# Designing an antibody against a sigma-70 region 4 domain

The target is an RNA polymerase sigma-70 region 4 domain-containing protein from the Terrabacteria group. The site spans helical surfaces and the short loops beside them.

Target sequence: MDVTRKRARAWLRMCSRIELDRAMEEARLTEQQREVIELMFTRGLSVVAIKLRCNMDESTVKRILARSYDKIYNVIM

Starting antibody Fv: VH: QVHLVQSGAEVKKPGASVKVSCKASGYTFTELAIHWVRQAPGQRLEWMGWIVLDVGLTRYSQKFQDRVTITRDTSASTAYMELSSLRSEDTAVYYCALRDYGYGDYYFGIWGQGTMVTVSS VL: DIVMTQSPDSLAVSLGERATINCKSSQNLFDSSIQKNYLAWYQQKPGQPPKLLFYWASTRASGVPDRFSGSGSGTDFTLTISSLQAEDVAVYYCHQPYGAPITFGGGTKVEIK

Here is the predicted structure of the unmutated complex.
Amino acid sequence: MDVTRKRARAWLRMCSRIELDRAMEEARLTEQQREVIELMFTRGLSVVAIKLRCNMDESTVKRILARSYDKIYNVIM
Amino acid sequence: QVHLVQSGAEVKKPGASVKVSCKASGYTFTELAIHWVRQAPGQRLEWMGWIVLDVGLTRYSQKFQDRVTITRDTSASTAYMELSSLRSEDTAVYYCALRDYGYGDYYFGIWGQGTMVTVSS
Amino acid sequence: DIVMTQSPDSLAVSLGERATINCKSSQNLFDSSIQKNYLAWYQQKPGQPPKLLFYWASTRASGVPDRFSGSGSGTDFTLTISSLQAEDVAVYYCHQPYGAPITFGGGTKVEIK
Repeated sequence: MDVTRKRARAWLRMCSRIELDRAMEEARLTEQQREVIELMFTRGLSVVAIKLRCNMDESTVKRILARSYDKIYNVIM
Repeated sequence: QVHLVQSGAEVKKPGASVKVSCKASGYTFTELAIHWVRQAPGQRLEWMGWIVLDVGLTRYSQKFQDRVTITRDTSASTAYMELSSLRSEDTAVYYCALRDYGYGDYYFGIWGQGTMVTVSS
Repeated sequence: DIVMTQSPDSLAVSLGERATINCKSSQNLFDSSIQKNYLAWYQQKPGQPPKLLFYWASTRASGVPDRFSGSGSGTDFTLTISSLQAEDVAVYYCHQPYGAPITFGGGTKVEIK
């Protein structure tokens, strides 16, 4: 995973809930992107757990995360 | 098991700076984030900022952002907090802390032993 | 900033009796999308760092005795020690990570009567 995505992930792990909501709105995350981000970063679900909960392929979850990280990076930098 | 070990107590004069270290040991996870929290005698805990050791990303409390600098040495798994232009009101115990290693956890499960910084003329 | 107000400032309780500590936040800490309250409780003994007791208001941290319980929602939260023991003498703090900056309550000192 490249450095910009690593920094976005680190920020998502460390931000307050209010900061998270603002960043997701400013980044224009889709409803699906928002759901996956919330499941991972506020509920602590793994990629495998999100896959099972949302009935999708593991590769699909990872792609949603990667796209979400790209969008978040653009608004936190 | 993860442990946070801080540098020893310091006595400083007003106007000086202090740099406190916090070494994380017993863990190799590169995405460690170290928070700094202080507590003046008899007072509440006060959050100062955090750093992610891996990528060097920082955030500072607005109250301290003009005087605090948080840095790291990734090879030593160590974070540093430097507070400048010290005043007597900065007399406190300075803690480093980690969140517990659960997802979605915003809470501090692991704390350093604390570093007493005394600012007196 | 989200202000966390604890009451009482100090509390003296006989061994084996109930201790009740209250915490009030200046903002609603309940998130309806995840059905959780952004609140934690810490115990701090003299010369020691804080120890996490509860997170999500009512979820017990590992190793915390059953006599402790956390409850409440929204802006009003309670930490209860059902039968006070000698090792429970400490200062107790509530904490919110919901907004930046993260903030702590002023503390409640619990003593044996």

All structures and effects on binding are computed, not measured. Numbering is sequential along each chain, and antibody residues are marked heavy or light. Each variant is compared with the parent, the best design so far.

## The light-chain loops

What happens with heavy Arg59 to Asn and light Gly99 to Ser? The arginine has no stable contact, and the glycine grazes target Ser16 and Ile18.

Result: The pair is expected to hurt. The asparagine brushes target Glu19 and the serine rests on Ile18, contacts that do not explain the loss.

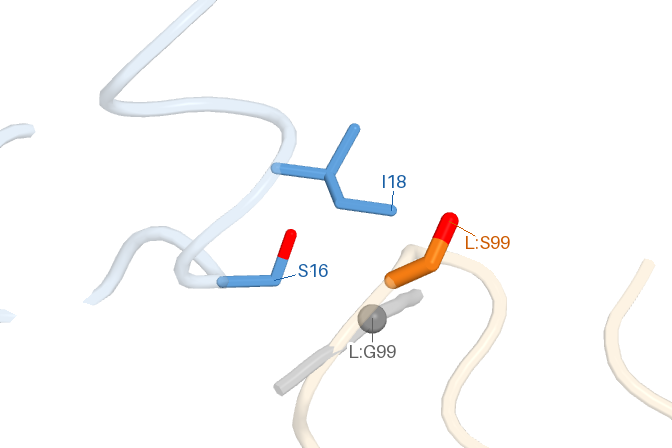
Light Gly99 to Ser near target Ser16 and Ile18, with the old side chain gray, the new orange and the target blue. Throughout, dashed lines are the polar contacts of just the one model drawn; only those that persist from model to model count as bonds in the text.

How about light Ser33 to Trp with light Gly99 to Val? The serine skims target Arg17 and Glu38, the glycine Ser16 and Ile18.

Result: These mutations are expected to hurt, and no reliable complex emerges. Either larger side chain may crowd the interface.

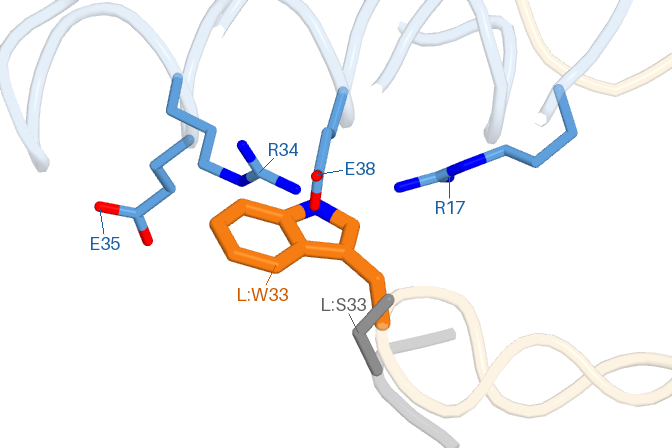
Light Ser33 to Trp, overlaid on the parent's pose, with target Arg17, Arg34, Glu35 and Glu38.

What do light Asp31 to Trp and light Ile34 to Gln do? The aspartate forms a salt bridge with target Arg17, and the isoleucine lies against Arg43.

Result: They are expected to hurt binding. Both new residues touch the same arginines, but tryptophan probably fails to compensate for the lost charge pair.

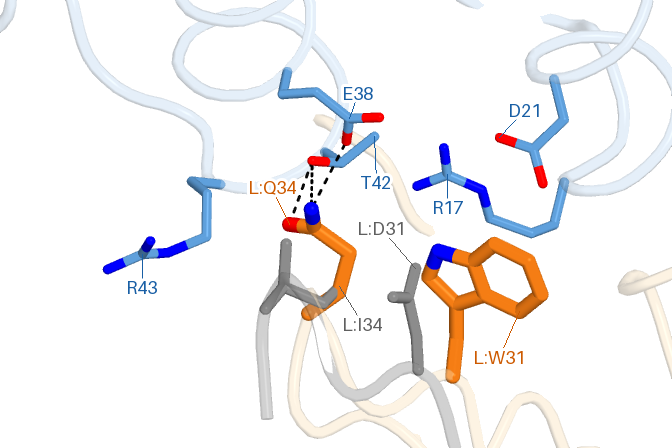
Light Asp31 to Trp and Ile34 to Gln near target Arg17 and Arg43.

## The target's surface from Arg7 to Ile18

What follows from heavy Val52 to His and heavy Leu57 to Gln? Both parent residues contact target Ala10, and the leucine also meets Trp11.

Result: This variant is expected to hurt greatly. Its placement is uncertain, perhaps because polar groups suit this hydrophobic patch poorly.

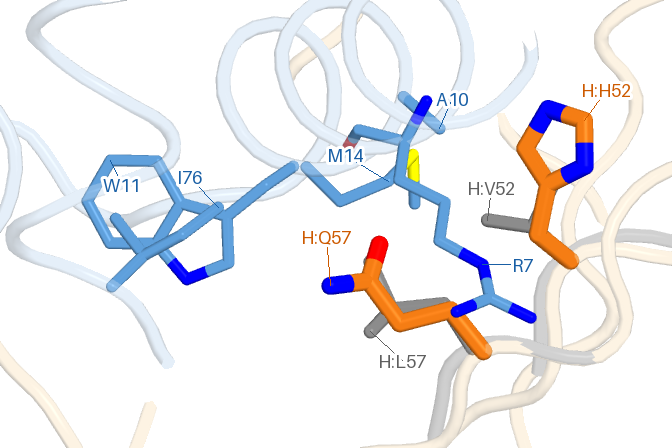
Heavy Val52 to His and Leu57 to Gln near target Ala10 and Trp11.

How do light Tyr38 to Glu and light Tyr98 to Ser fare? Both tyrosines lie against target Arg17. The first hydrogen-bonds to it, while the second also contacts Ile18 and bonds backbone to backbone with both.

Result: The pair is expected to hurt badly, leaving no dependable pose. Removing both rings may strip away the surface supporting target Arg17.

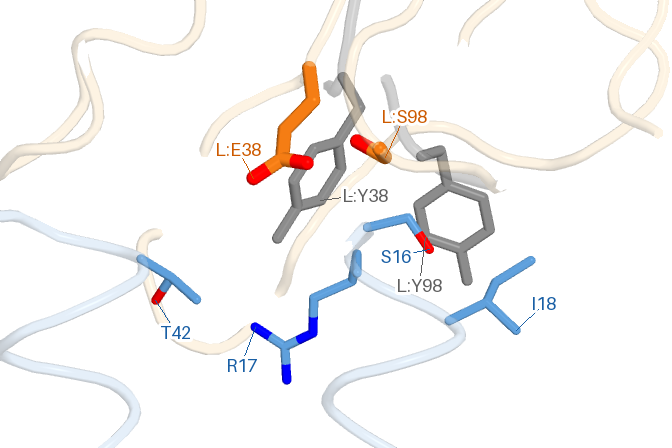
Light Tyr38 to Glu and Tyr98 to Ser, overlaid on the parent's pose, near target Arg17 and Ile18.

What about heavy Tyr103 to Trp with light Tyr98 to Arg? The heavy tyrosine grazes target Arg43, Gly44 and Leu45, while the light one holds Arg17 and Ile18.

Result: Little change is expected, so the parent stays. The tryptophan contacts target Arg13, Phe41 and Gly44, and the arginine keeps the backbone bonds but loses the packing. Gain and loss may cancel.

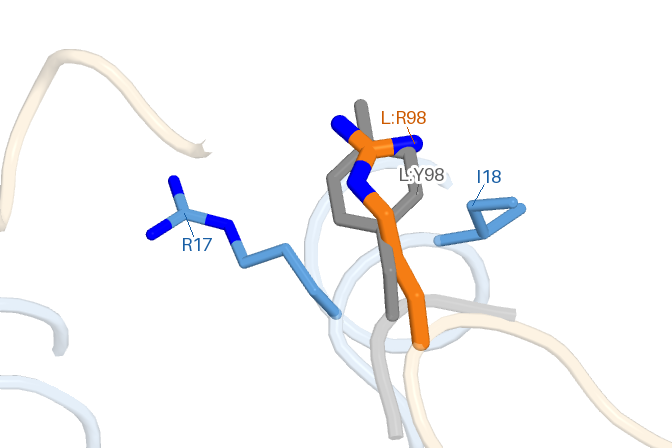
Light Tyr98 to Arg beside target Arg17 and Ile18.

What comes of heavy Arg99 to Ile and light Tyr98 to Leu? The arginine touches target Met14 and bonds to Arg13's backbone despite their like charges. The tyrosine engages Arg17 and Ile18.

Result: Together they are expected to hurt. The isoleucine only skims target Met14, and the leucine retains Arg17 but loses Ile18. Forfeited hydrogen bonds are a likely cause.

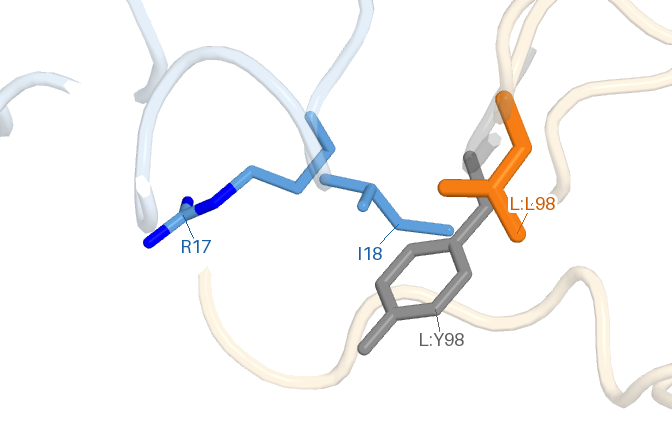
Light Tyr98 to Leu beside target Arg17 and Ile18.

How does heavy Glu31 to Leu fare with heavy Ala33 to Ser? The glutamate pairs with target Arg9, and the alanine sits against Met14.

Result: The combination is expected to hurt and yields no trustworthy pose. Losing the salt bridge or adding polarity beside methionine could be responsible.

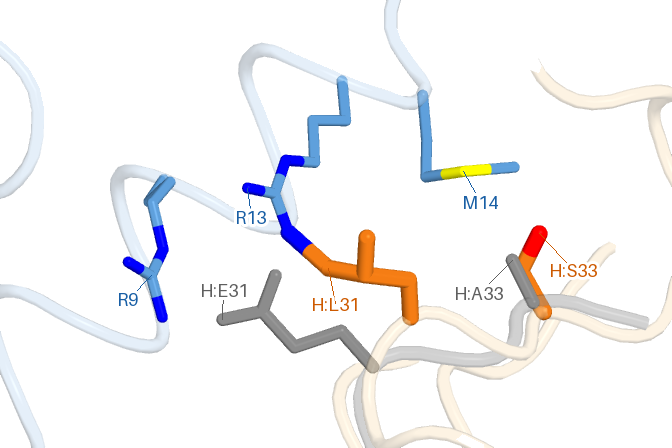
Heavy Glu31 to Leu and Ala33 to Ser near target Arg9, Arg13 and Met14.

What is the effect of heavy Leu57 to Asp and heavy Arg59 to Ala? The leucine covers target Ala10 and Trp11, while the arginine has no regular partner.

Result: These are expected to hurt, and the docking becomes uncertain. A charged group is probably costly on this nonpolar surface.

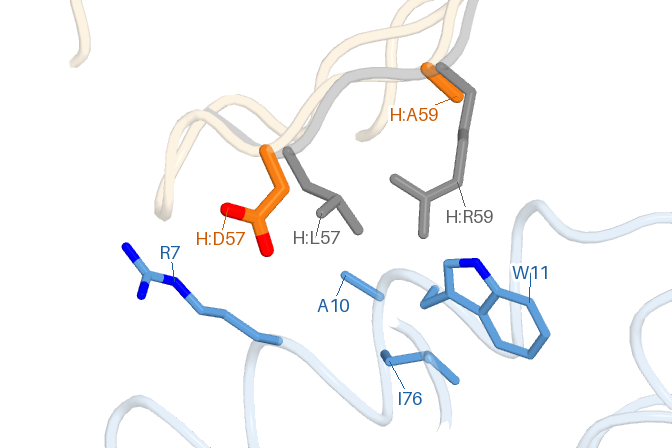
Heavy Leu57 to Asp and Arg59 to Ala near target Ala10 and Trp11.

## The flanks of the site

What happens with light Ile34 to Lys and light Tyr98 to Val? The isoleucine touches target Arg43, and the tyrosine Arg17 and Ile18.

Result: This is expected to hurt severely. No reliable pose is available to show which mutation matters more.

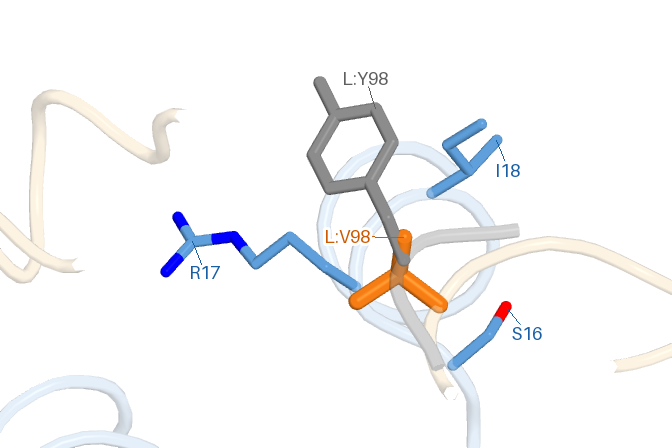
Light Tyr98 to Val, overlaid on the parent's pose, near target Ser16, Arg17 and Ile18.

How about heavy Thr30 to Asp with light Ile34 to Arg? The threonine has no lasting contact, and the isoleucine rests on target Arg43.

Result: The pair is expected to help and becomes the parent. The aspartate stays unengaged, while the arginine forms salt bridges with target Asp21 and Glu38 and lies against Thr42 and the like-charged Arg17. Those bridges plausibly drive the gain, though neither mutation is tested alone. Elsewhere, heavy Tyr106 bonds to target Cys15's backbone, and heavy Arg99 leaves Met14.

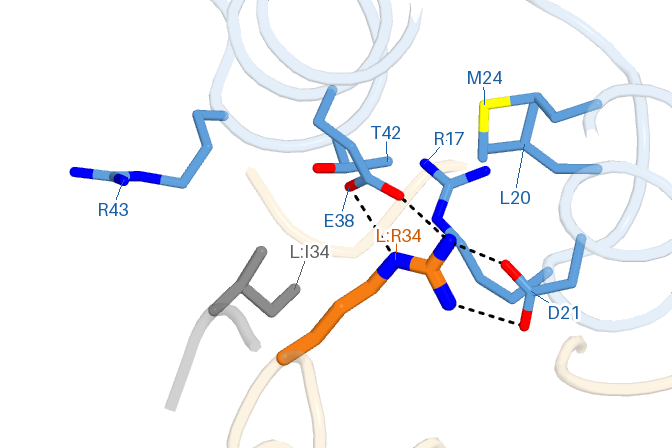
Light Ile34 to Arg among target Arg17, Asp21, Glu38 and Thr42.

What do heavy Ala33 to Thr and heavy Leu57 to Arg do? The alanine meets target Met14, and the leucine now touches Arg7, Ala10 and Trp11.

Result: They are expected to hurt greatly, with no settled pose. Threonine may crowd the methionine, and arginine may repel target Arg7.

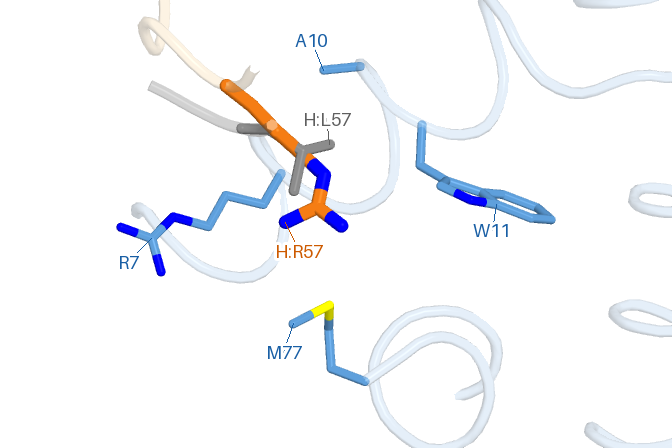
Heavy Leu57 to Arg near target Arg7, Ala10 and Trp11.

What follows from heavy Glu31 to Trp and light Asp31 to Ile? The glutamate now bridges target Arg9 and Arg13, while the aspartate sits near the like-charged Asp21.

Result: The variant is expected to hurt badly and cannot be placed reliably. Losing the salt bridges probably outweighs any relief from repulsion.

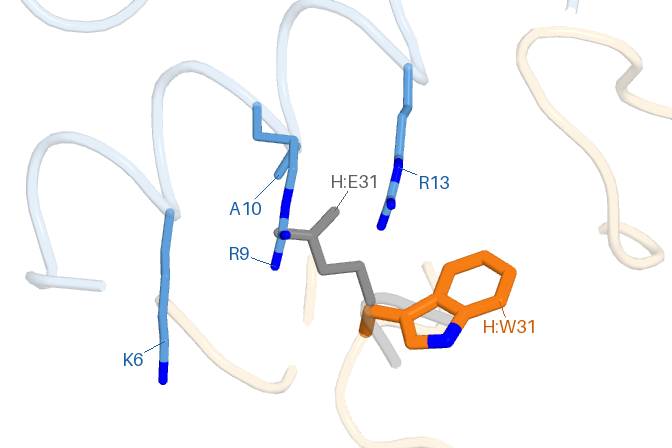
Heavy Glu31 to Trp near target Arg9 and Arg13.

How do light Tyr38 to Arg and light Gly99 to Ile fare? The tyrosine supports target Arg17, and the glycine skims Ser16 and Ile18.

Result: These are expected to hurt severely, leaving the pose in doubt. Repulsion from target Arg17 or crowding at Ile18 could contribute.

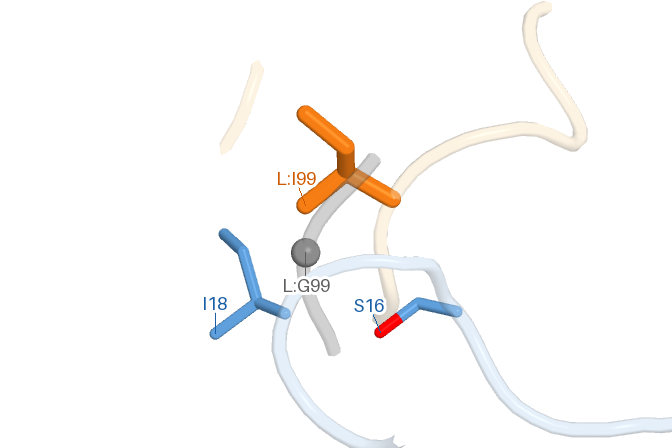
Light Gly99 to Ile near target Ser16 and Ile18.

What about light Arg34 to Thr with light Tyr38 to Glu? The arginine bridges target Asp21 and Glu38, and both residues contact Arg17.

Result: The pair is expected to hurt. The threonine keeps only target Thr42, and the glutamate finds no stable partner. New contacts elsewhere, including light Ser33's hydrogen bond to target Thr42, apparently cannot replace the lost bridges and packing.

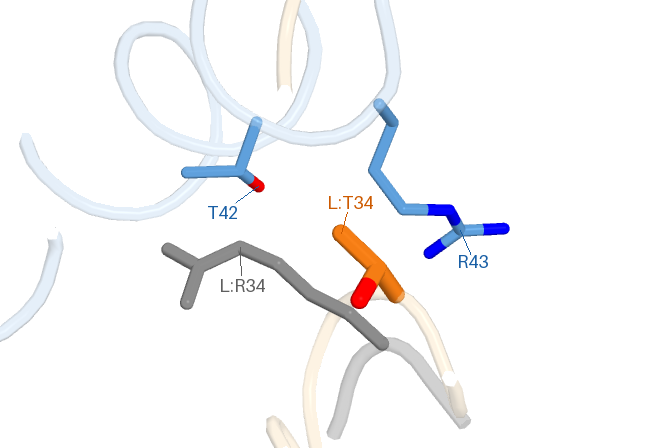
Light Arg34 to Thr near target Thr42 and Arg43, with the parent overlaid on the variant's pose.

## The CDR3 loops

What comes of heavy Asp105 to Glu and light Tyr98 to Phe? The aspartate has no consistent contact, while the tyrosine holds target Arg17 and Ile18.

Result: Though conservative, they are expected to hurt. Phenylalanine preserves the tyrosine's contacts, the glutamate brushes target Arg13, and heavy Arg99 regains Met14. Heavy Tyr106 loses its bond to target Cys15, which may contribute.

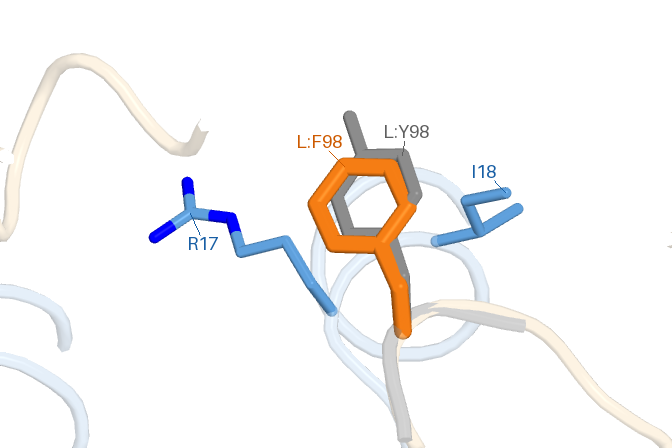
Light Tyr98 to Phe beside target Arg17 and Ile18.

What happens with heavy Gly104 to Lys and heavy Tyr106 to Asn? The glycine has no regular partner. The tyrosine lies along target Met14, Cys15 and Ser16 and bonds to Cys15's backbone.

Result: The pair is expected to help greatly and becomes the parent. The lysine makes no lasting contact, the asparagine bonds to target Met14's backbone, and heavy Glu31 and Arg99 settle against Arg13. The loop may fit more closely, but neither mutation can take sole credit.

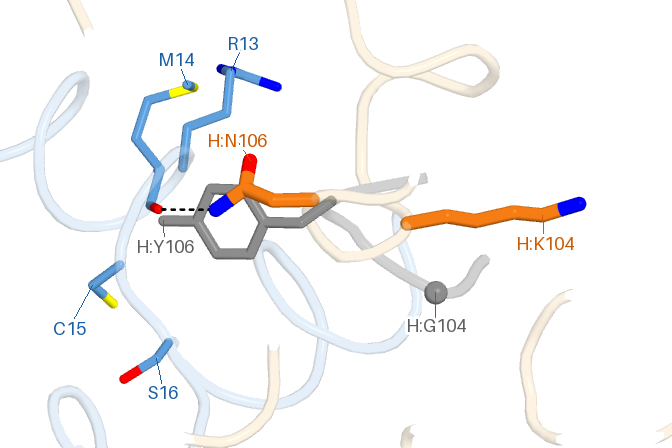
Heavy Gly104 to Lys and Tyr106 to Asn near target Arg13, Met14, Cys15 and Ser16.

## The whole interface

The best design carries heavy Thr30 to Asp, Gly104 to Lys and Tyr106 to Asn, plus light Ile34 to Arg. It is confidently modelled and predicted to bind far better than the starting antibody.

Final sequence: VH: QVHLVQSGAEVKKPGASVKVSCKASGYTFDELAIHWVRQAPGQRLEWMGWIVLDVGLTRYSQKFQDRVTITRDTSASTAYMELSSLRSEDTAVYYCALRDYGYKDNYFGIWGQGTMVTVSS VL: DIVMTQSPDSLAVSLGERATINCKSSQNLFDSSRQKNYLAWYQQKPGQPPKLLFYWASTRASGVPDRFSGSGSGTDFTLTISSLQAEDVAVYYCHQPYGAPITFGGGTKVEIK

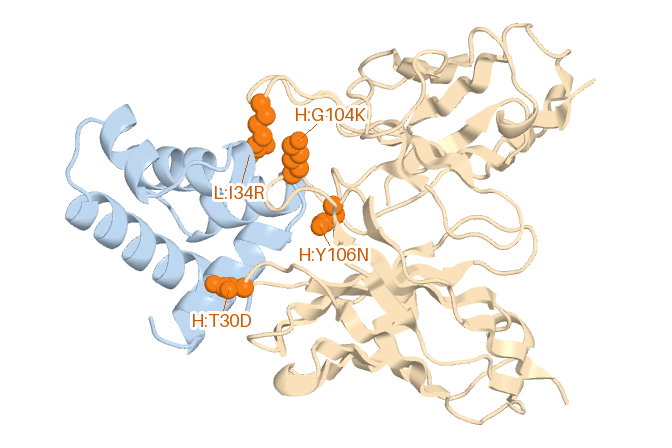
The final complex, with the target pale blue, the antibody pale orange and mutated side chains as orange spheres.

Because mutations come in pairs, individual preferences remain inferences. The predictions favor nonpolar contacts over target Ala10, Trp11 and Met14, supplied by heavy Ala33, Trp50, Val52 and Leu57. They also favor complementary charges: heavy Glu31 for target Arg9 and Arg13, heavy Asp105 for Arg17, and light Arg34 for Asp21 and Glu38.

Light Tyr38 and Tyr98 provide aromatic support around target Arg17, although arginine at light 98 is tolerated alongside heavy Trp103. Heavy Arg99 and Asn106 supply polar side chains for the target's backbone at Arg13 and Met14.

The predictions argue against polar or charged replacements for heavy Leu57, larger residues at heavy Ala33 or light Gly99, charges at light Tyr38, and hydrophobic replacements for heavy Glu31 or light Asp31.